# Designing a nanobody against a Mycolicibacterium DUF1492 protein

The target is a DUF1492 domain-containing protein from Mycolicibacterium, possibly one domain of it.

Target sequence: MNAITSRRNSIGRLDTSNDRRSKLAAARTVEKARAGIDIITSAPPARGSTVIAAREQYLQVLRLRVKYPDDSLTQLAERMGVTKNAYWSLLRRALLHANKIRLKDGR

Starting nanobody, numbered sequentially along the chain: QVQLQESGGGLVQPGGSLRLSCAASGSNINLFVMGWYRQAPGKQRELVAAILIGGITDYADSVKGRFTISRDNAKNTVYLQMNSLKPEDTAVYYCTAKSFSDDTRYWGQGTQVTVSS

Modelled complex:
């Protein structure tokens, strides 16, 4: 068994594993975003211009994730006009916001 | 239906500063992701800076620490303060507004920034 063959198989497996892991993470995030939209839109409307603007921004980032499920984070960020890191940060904050609403309503 | 008008471009020496302004009309900028893009001759248009609906700022790596985006909602205006300018910052700078509710993005006409000795 030569080491070249083992290294090629290992590199190939690693590449396939990284791609599958990325696709699974994206699919999971799309489902979380879909649920988050339902939770946020079903909650009573908030008052105040700052609170309304934050809610609309959270919905924007979640709806982009759902509308373009096959897009990379870079492509979604481009659609929103922000960097990849900013898009990801907003997505995480939007999901946390939805989770806070869910826990409050589940009581 | 949003109109964007940039101003403040010009010729400046390396190390100098400029402040770009983007006056918006037709809608309230606090409902948009506002941003600045630039395009140098022969290059693709690139994001420079964005300011999000919460006031969170976002910058391309090439301009961090040198450029500052800000907004004044009362004046319906976005600013780009550009310090420590370099020749590679030479470009046409465009203001943009990206709506939450659709895929529409509005663009200004652009303002030229030239950094040269």
């Amino acid at each position: 068994m030569n080491a070249i063959t083992s290294r090629r198989n290992s590199i190939g497996r690693l590449d396939t594993s990284n791609d599958r892991r990325s696709k699974l993470a994206a699919a999971r995030t799309v489902e979380k975003a879909r649920a988050g939209i339902d939770i946020i839109t079903s909650a009573p409307p908030a008052r105040g211009s700052t609170v309304i603007a934050a809610r609309e921004q959270y919905l924007q980032v979640l709806r982009l994730r759902v509308k373009y499920p096959d897009d990379s984070l870079t492509q979604l960020a481009e659609r929103m006009g922000v960097t990849k890191n900013a898009y990801w940060s907003l997505l995480r904050r939007a999901l946390l916001h939805a989770n806070k609403i869910r826990l409050k309503d589940g009581r | 239906q949003v109109q964007l008008q940039e101003s403040g471009g010009g010729l400046v020496q390396p190390g100098g500063s400029l402040r770009l302004s983007c006056a918006a009309s037709g809608s309230n900028i606090n409902l948009f992701v506002m941003g600045w893009y630039r395009q140098a001759p022969g290059k693709q248009r690139e994001l420079v800076a964005a300011i999000l609906i919460g006031g969170i700022t976002d910058y391309a790596d090439s301009v961090k620490g040198r450029f500052t985006i800000s907004r004044d909602n009362a004046k319906n205006t976005v600013y780009l303060q550009m310090n420590s300018l370099k020749p590679e910052d030479t470009a046409v700078y465009y203001c943009t507004a990206k709506s939450f509710s659709d895929d529409t993005r509005y663009w200004g006409q652009g303002t030229q920034v030239t950094v040269s000795s």

All structures and outcomes here are computed predictions, and none has been measured experimentally.

## Leu52 to Met, Asp58 to Tyr and Phe100 to Gly

In the binder's CDR2, Leu52 rests against target Gln57, Val82 and Leu90, while Asp58 hydrogen-bonds to the side chain and backbone of target Thr83 and contacts Ala86. Phe100, in CDR3, lies against target Glu56, Leu59 and Gln60.

Modelling these substitutions suggests much poorer binding. No reliable pose emerges, and with three contact points altered, none can be singled out.

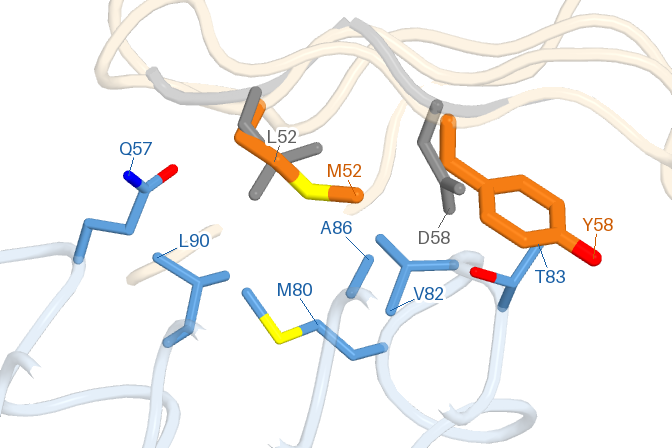
Leu52 to Met and Asp58 to Tyr, laid onto the earlier pose near target Gln57, Val82, Thr83 and Leu90, with old side chains gray, new ones orange and target residues blue. Only one of the repeated predictions is pictured each time, with dashes for its possible hydrogen bonds; the text goes by what most predictions agree on, which may be fewer bonds.

## Asp58 to Ala

This substitution alone removes the binder carboxylate that bonds to target Thr83. The bottom line is far poorer predicted binding. The binder again has no dependable placement, suggesting that those hydrogen bonds, which alanine's methyl cannot make, anchor it.

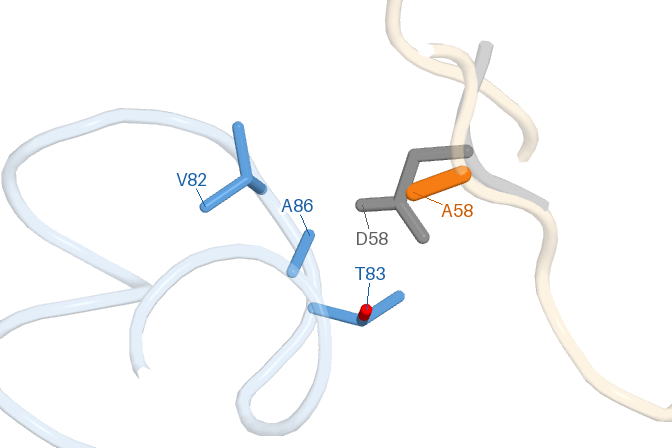
Asp58 to Ala, laid onto the earlier pose beside target Val82, Thr83 and Ala86.

## Leu31 to Gly

Binder Leu31, in CDR1, has no lasting target contact. The short version is likely no change in binding. Glycine makes no contact either, so this side chain appears dispensable. The starting sequence remains the working design.

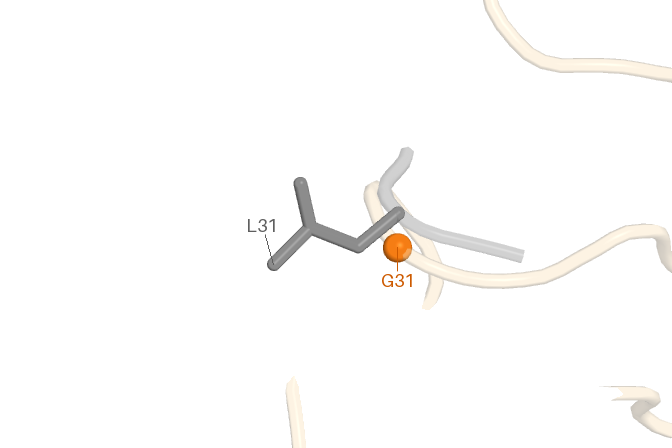
Leu31 to Gly, with no target residue close enough to draw.

## Ser101 to Thr

Binder Ser101, in CDR3, also makes no consistent contact. With threonine, predicted affinity holds. The added methyl finds nothing on the target to touch, and the substitution is set aside.

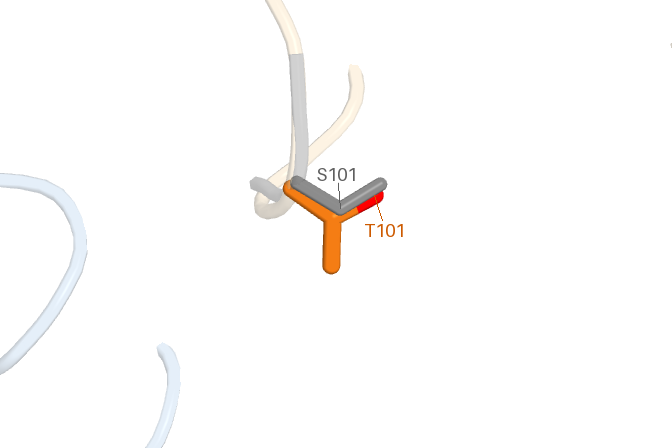
Ser101 to Thr, with no target residue close enough to draw.

## Asp58 to Leu

Leucine resembles binder Asp58 in shape but lacks the oxygens that bond to target Thr83. This design is predicted to stick less well than the working design. It adopts a different pose, with Leu58 against target Glu56. Filling the space is apparently not enough to keep the original pose.

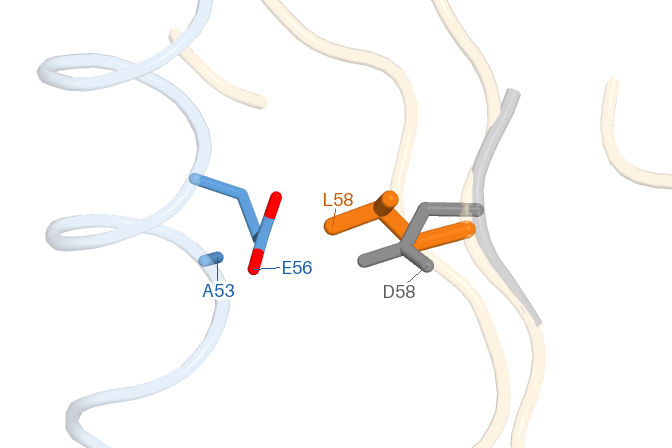
Asp58 to Leu near target Ala53 and Glu56, with the old binder laid onto the new pose.

## Tyr59 to Trp

Binder Tyr59, in CDR2, only grazes target Thr83. Modelling tryptophan here suggests unchanged binding. The larger ring makes the same marginal contact, so its extra surface probably goes unused. Tyrosine stays.

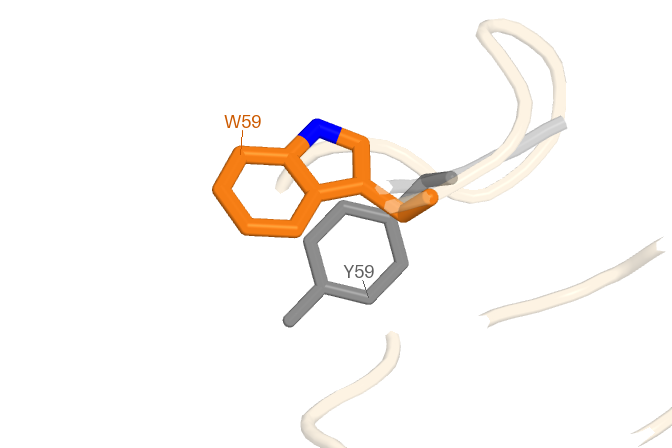
Tyr59 to Trp, with no target residue close enough to draw.

## Lys98 to Ser and Arg105 to Lys

In the binder's CDR3, Lys98 leans on target Met80, and Arg105 hydrogen-bonds to the backbone of target Glu78 and Arg79. The result is improved predicted binding, and this becomes the working design.

Ser98 only brushes target Arg79, Met80 and Gly81. Lys105 keeps the bond to Glu78 alone, and binder Ser99 loses its backbone bond to target Gln60. These thinner contacts do not explain the gain. Removing a positive charge near target Arg79 may help, but neither substitution is isolated.

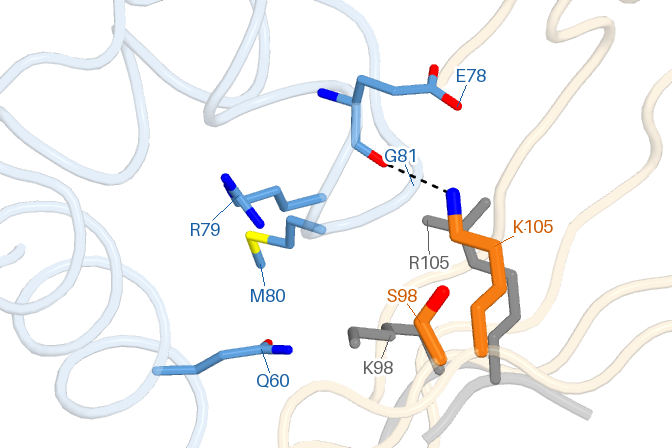
Lys98 to Ser and Arg105 to Lys, with target Gln60, Glu78, Arg79, Met80 and Gly81.

## Ser99 to Ile and Asp103 to Gly

In CDR3, binder Ser99 now skims target Gln60, while Asp103 forms a salt bridge with target Lys67 and hydrogen-bonds to and rests against Tyr68. In short, binding is likely worse.

Ile99 has no lasting contact, Gly103 only grazes target Arg79, and binder Ile53 loses contact with target Ala53. Losing the aspartate's polar bonds is a plausible cause, though Ile99 may contribute.

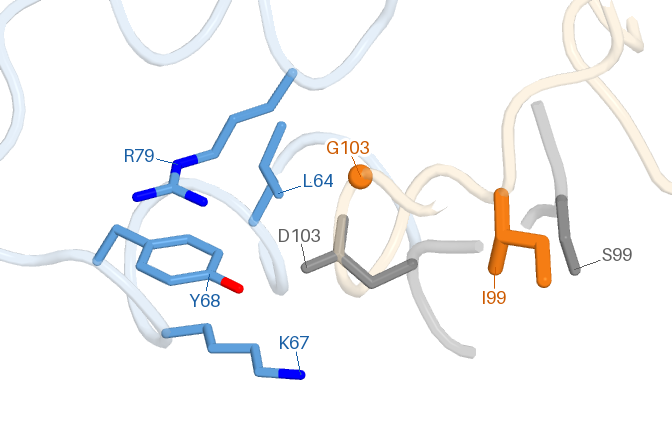
Ser99 to Ile and Asp103 to Gly, with target Leu64, Lys67, Tyr68 and Arg79.

## Val33 to Met, Leu52 to Arg and Asp58 to Lys

Binder Val33, in CDR1, lightly touches target Gln60 and Met80 through Val82. Leu52 still meets target Gln57, Val82 and Leu90, and Asp58 holds Thr83. With these substitutions, predicted affinity falls sharply.

No reliable pose is found. Arginine brings charge to a largely hydrophobic patch, and lysine cannot accept the aspartate's hydrogen bonds. Either could be responsible, as could the larger Met33.

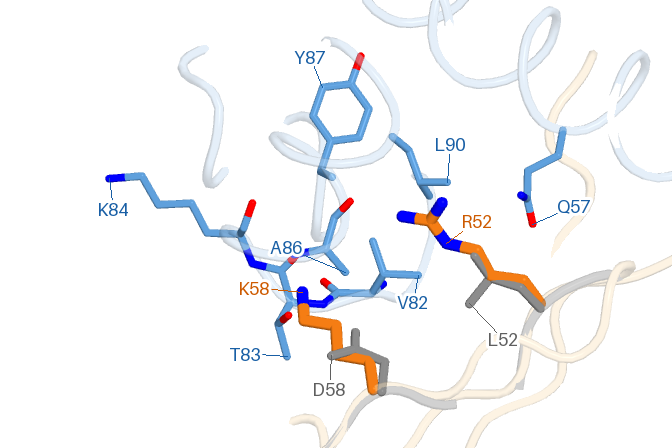
Leu52 to Arg and Asp58 to Lys, laid onto the earlier pose near target Gln57, Val82, Thr83, Lys84 and Leu90.

## Leu31 to Gly, Met34 to Leu and Phe100 to Val

Binder Leu31 and Met34, in CDR1, have no regular target contact, while Phe100 lies against target Gln60. This design is expected to stick about as well as the working design, which stays.

Val100 contacts target Gln60 and Leu64, so an aromatic ring seems unnecessary here. Gly31 grazes Gln60, Leu34 makes no contact, and binder Leu47 loses touch with target Gly81.

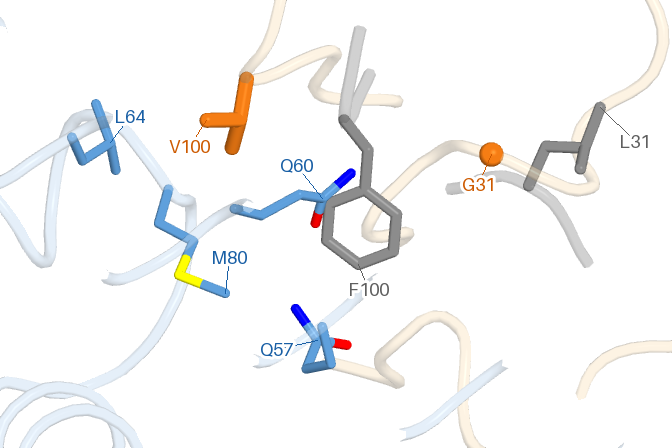
Phe100 to Val and Leu31 to Gly, with target Gln57, Gln60, Leu64 and Met80.

## Phe32 to Met, Phe100 to Val and Ser101 to Thr

Of these binder residues, only Phe100 steadily touches the target, at Gln60; Phe32 lies in CDR1. Modelling the trio suggests better binding, and all three enter the working design.

Val100 keeps the Gln60 contact, while Met32 and Thr101 make none. Binder Tyr37 gains contact with target Glu78, and Ile53 with target Glu56, although Leu52 loses target Val82. The loops may settle differently, but no single substitution can take the credit.

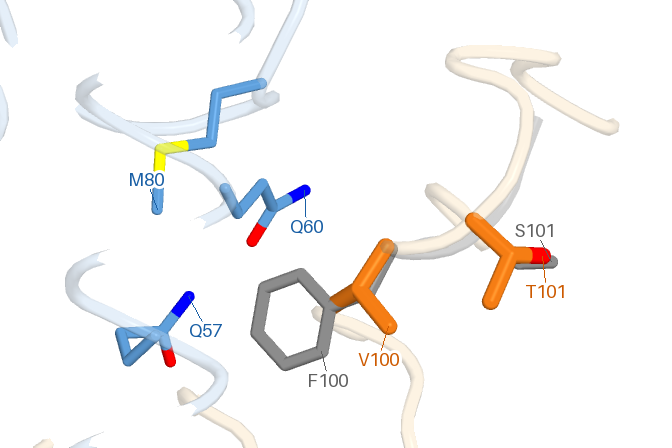
Phe100 to Val and Ser101 to Thr, with target Gln57, Gln60 and Met80.

## Ala50 to Thr and Asp58 to Ser

In CDR2, binder Ala50 just reaches target Gly81 and Val82, and Asp58 bonds twice to Thr83. The bottom line is much poorer predicted binding.

Thr50 presses on Val82, and Ser58 bonds to the Thr83 side chain but not its backbone. The pose shifts: binder Ile56 and Val100 gain target Arg93 and Gln57 respectively, while Val33 loses target Met80 and Tyr37 loses Glu78. One hydroxyl may be unable to replace the carboxylate, though crowding by Thr50 could also matter.

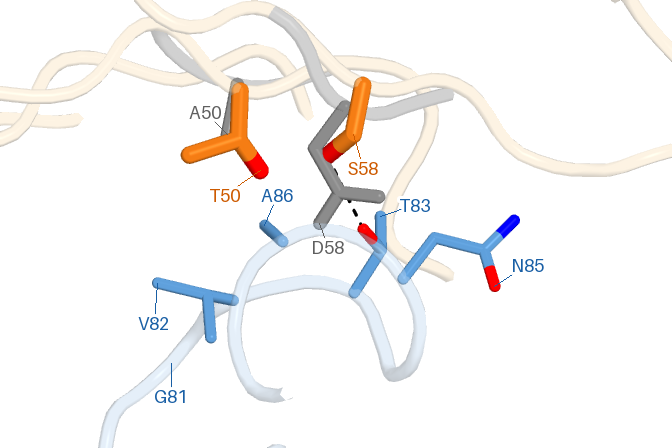
Ala50 to Thr and Asp58 to Ser near target Gly81, Val82, Thr83 and Ala86, with the old binder laid onto the new pose.

## Ser98 to Ile

Binder Ser98 only brushes target Gln60, Arg79 and Met80. The short version is likely better binding, and Ile98 joins the working design.

Isoleucine settles against Met80, even as binder Val33 loses that contact and Tyr37 loses target Glu78. It probably suits the hydrophobic methionine by offering more nonpolar surface than serine without the original lysine's charge.

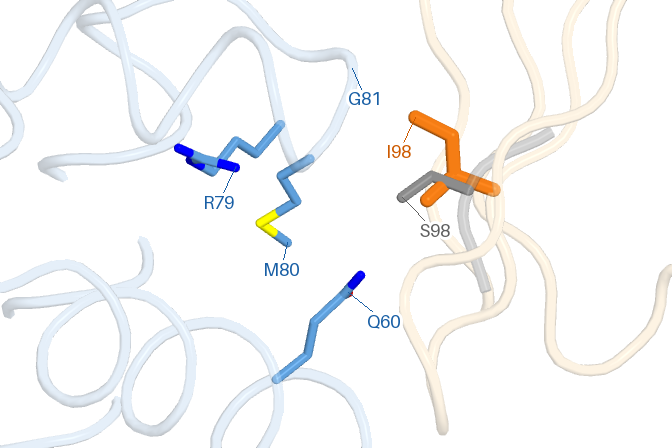
Ser98 to Ile, with target Gln60, Arg79, Met80 and Gly81.

## Ile98 to Ser and Ser99 to Asp

Binder Ile98 rests on target Met80, and Ser99 skims target Gln60. With this pair, predicted affinity decreases.

Ser98 hydrogen-bonds to Gln60, which Asp99 only grazes. Binder Tyr37 and Lys105 gain a hydrogen bond and a salt bridge, respectively, with target Glu78, and Asp103 gains a bond to target Tyr68. These additions apparently fail to make up for the lost Met80 contact, though Asp99 may carry its own cost.

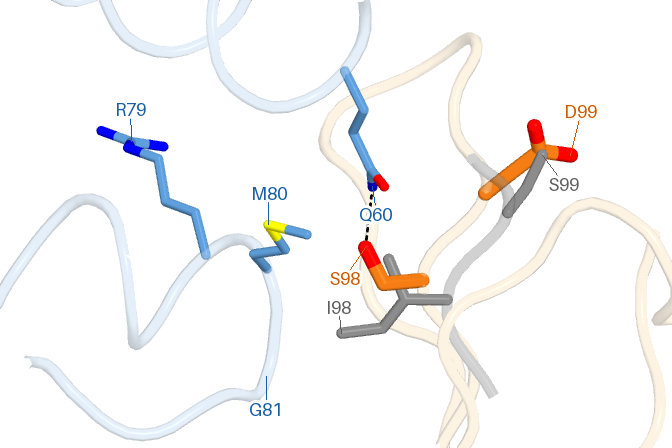
Ile98 to Ser and Ser99 to Asp, with target Gln60, Arg79, Met80 and Gly81.

## Tyr59 to Ser, Ser99 to Thr and Lys105 to Asn

Binder Tyr59, Ser99 and Lys105 lightly touch target Thr83, Gln60 and Glu78, respectively. This design is predicted to stick far less well than the working design. It has no dependable pose, which such faint contacts do not explain. These residues may instead support the shape of the binder's loops.

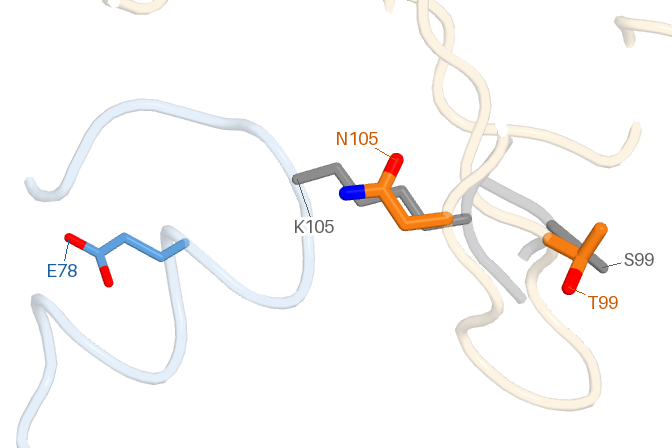
Ser99 to Thr and Lys105 to Asn, with target Glu78.

## Ile29 to Thr and Asn30 to Ser

Neither of these binder CDR1 residues has a lasting target contact. Modelling the pair suggests unchanged binding. Thr29 and Ser30 make no steady contact either, which probably explains the tolerance, and they are not carried forward.

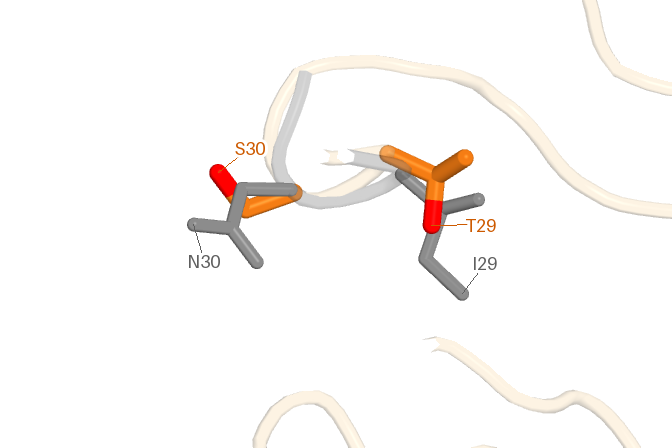
Ile29 to Thr and Asn30 to Ser, with no target residue close enough to draw.

## What this target wants from a binder

The best design carries Phe32 to Met, Lys98 to Ile, Phe100 to Val, Ser101 to Thr and Arg105 to Lys. Its interface is confidently modelled, and its predicted binding is far better than the start's.

Final sequence: QVQLQESGGGLVQPGGSLRLSCAASGSNINLMVMGWYRQAPGKQRELVAAILIGGITDYADSVKGRFTISRDNAKNTVYLQMNSLKPEDTAVYYCTAISVTDDTKYWGQGTQVTVSS

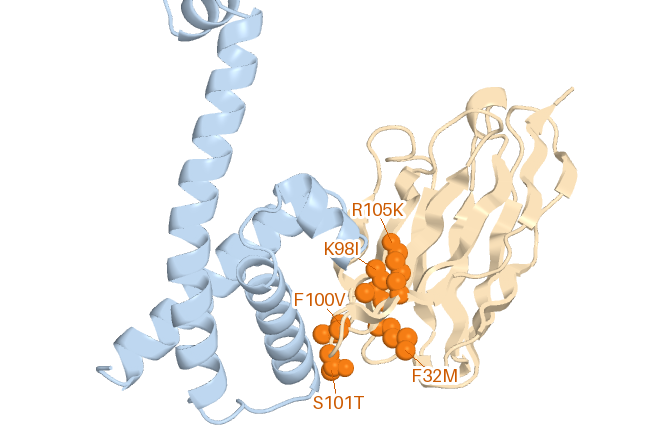
The whole final complex, with the target pale blue, the binder pale orange and side chains that differ from the start as orange spheres.

Above all, the predictions favor aspartate at binder position 58, bonded to the side chain and backbone of target Thr83. Every design replacing it fares worse. Hydrophobic binder residues surround this anchor: framework Leu47 on target Gly81 through Thr83, Leu52 on Gln57 and Leu90, and Ile53 on Ala53, Glu56 and Gln57, with a backbone bond to Gln57.

In CDR3, the predictions favor a nonpolar side chain such as isoleucine at binder position 98, against target Met80. Valine suffices at 100, against target Glu56 and Gln60. Asp103, which finally bonds to target Gln60 and contacts Leu64, appears worth keeping.

They argue against replacing Asp58 and, less firmly because these substitutions come only in groups, against changing binder Leu52 or Ser99. The substitutions tried at binder positions 29 to 31 offer little, and extra polar bonds seem no reason to give up the hydrophobic contact with target Met80.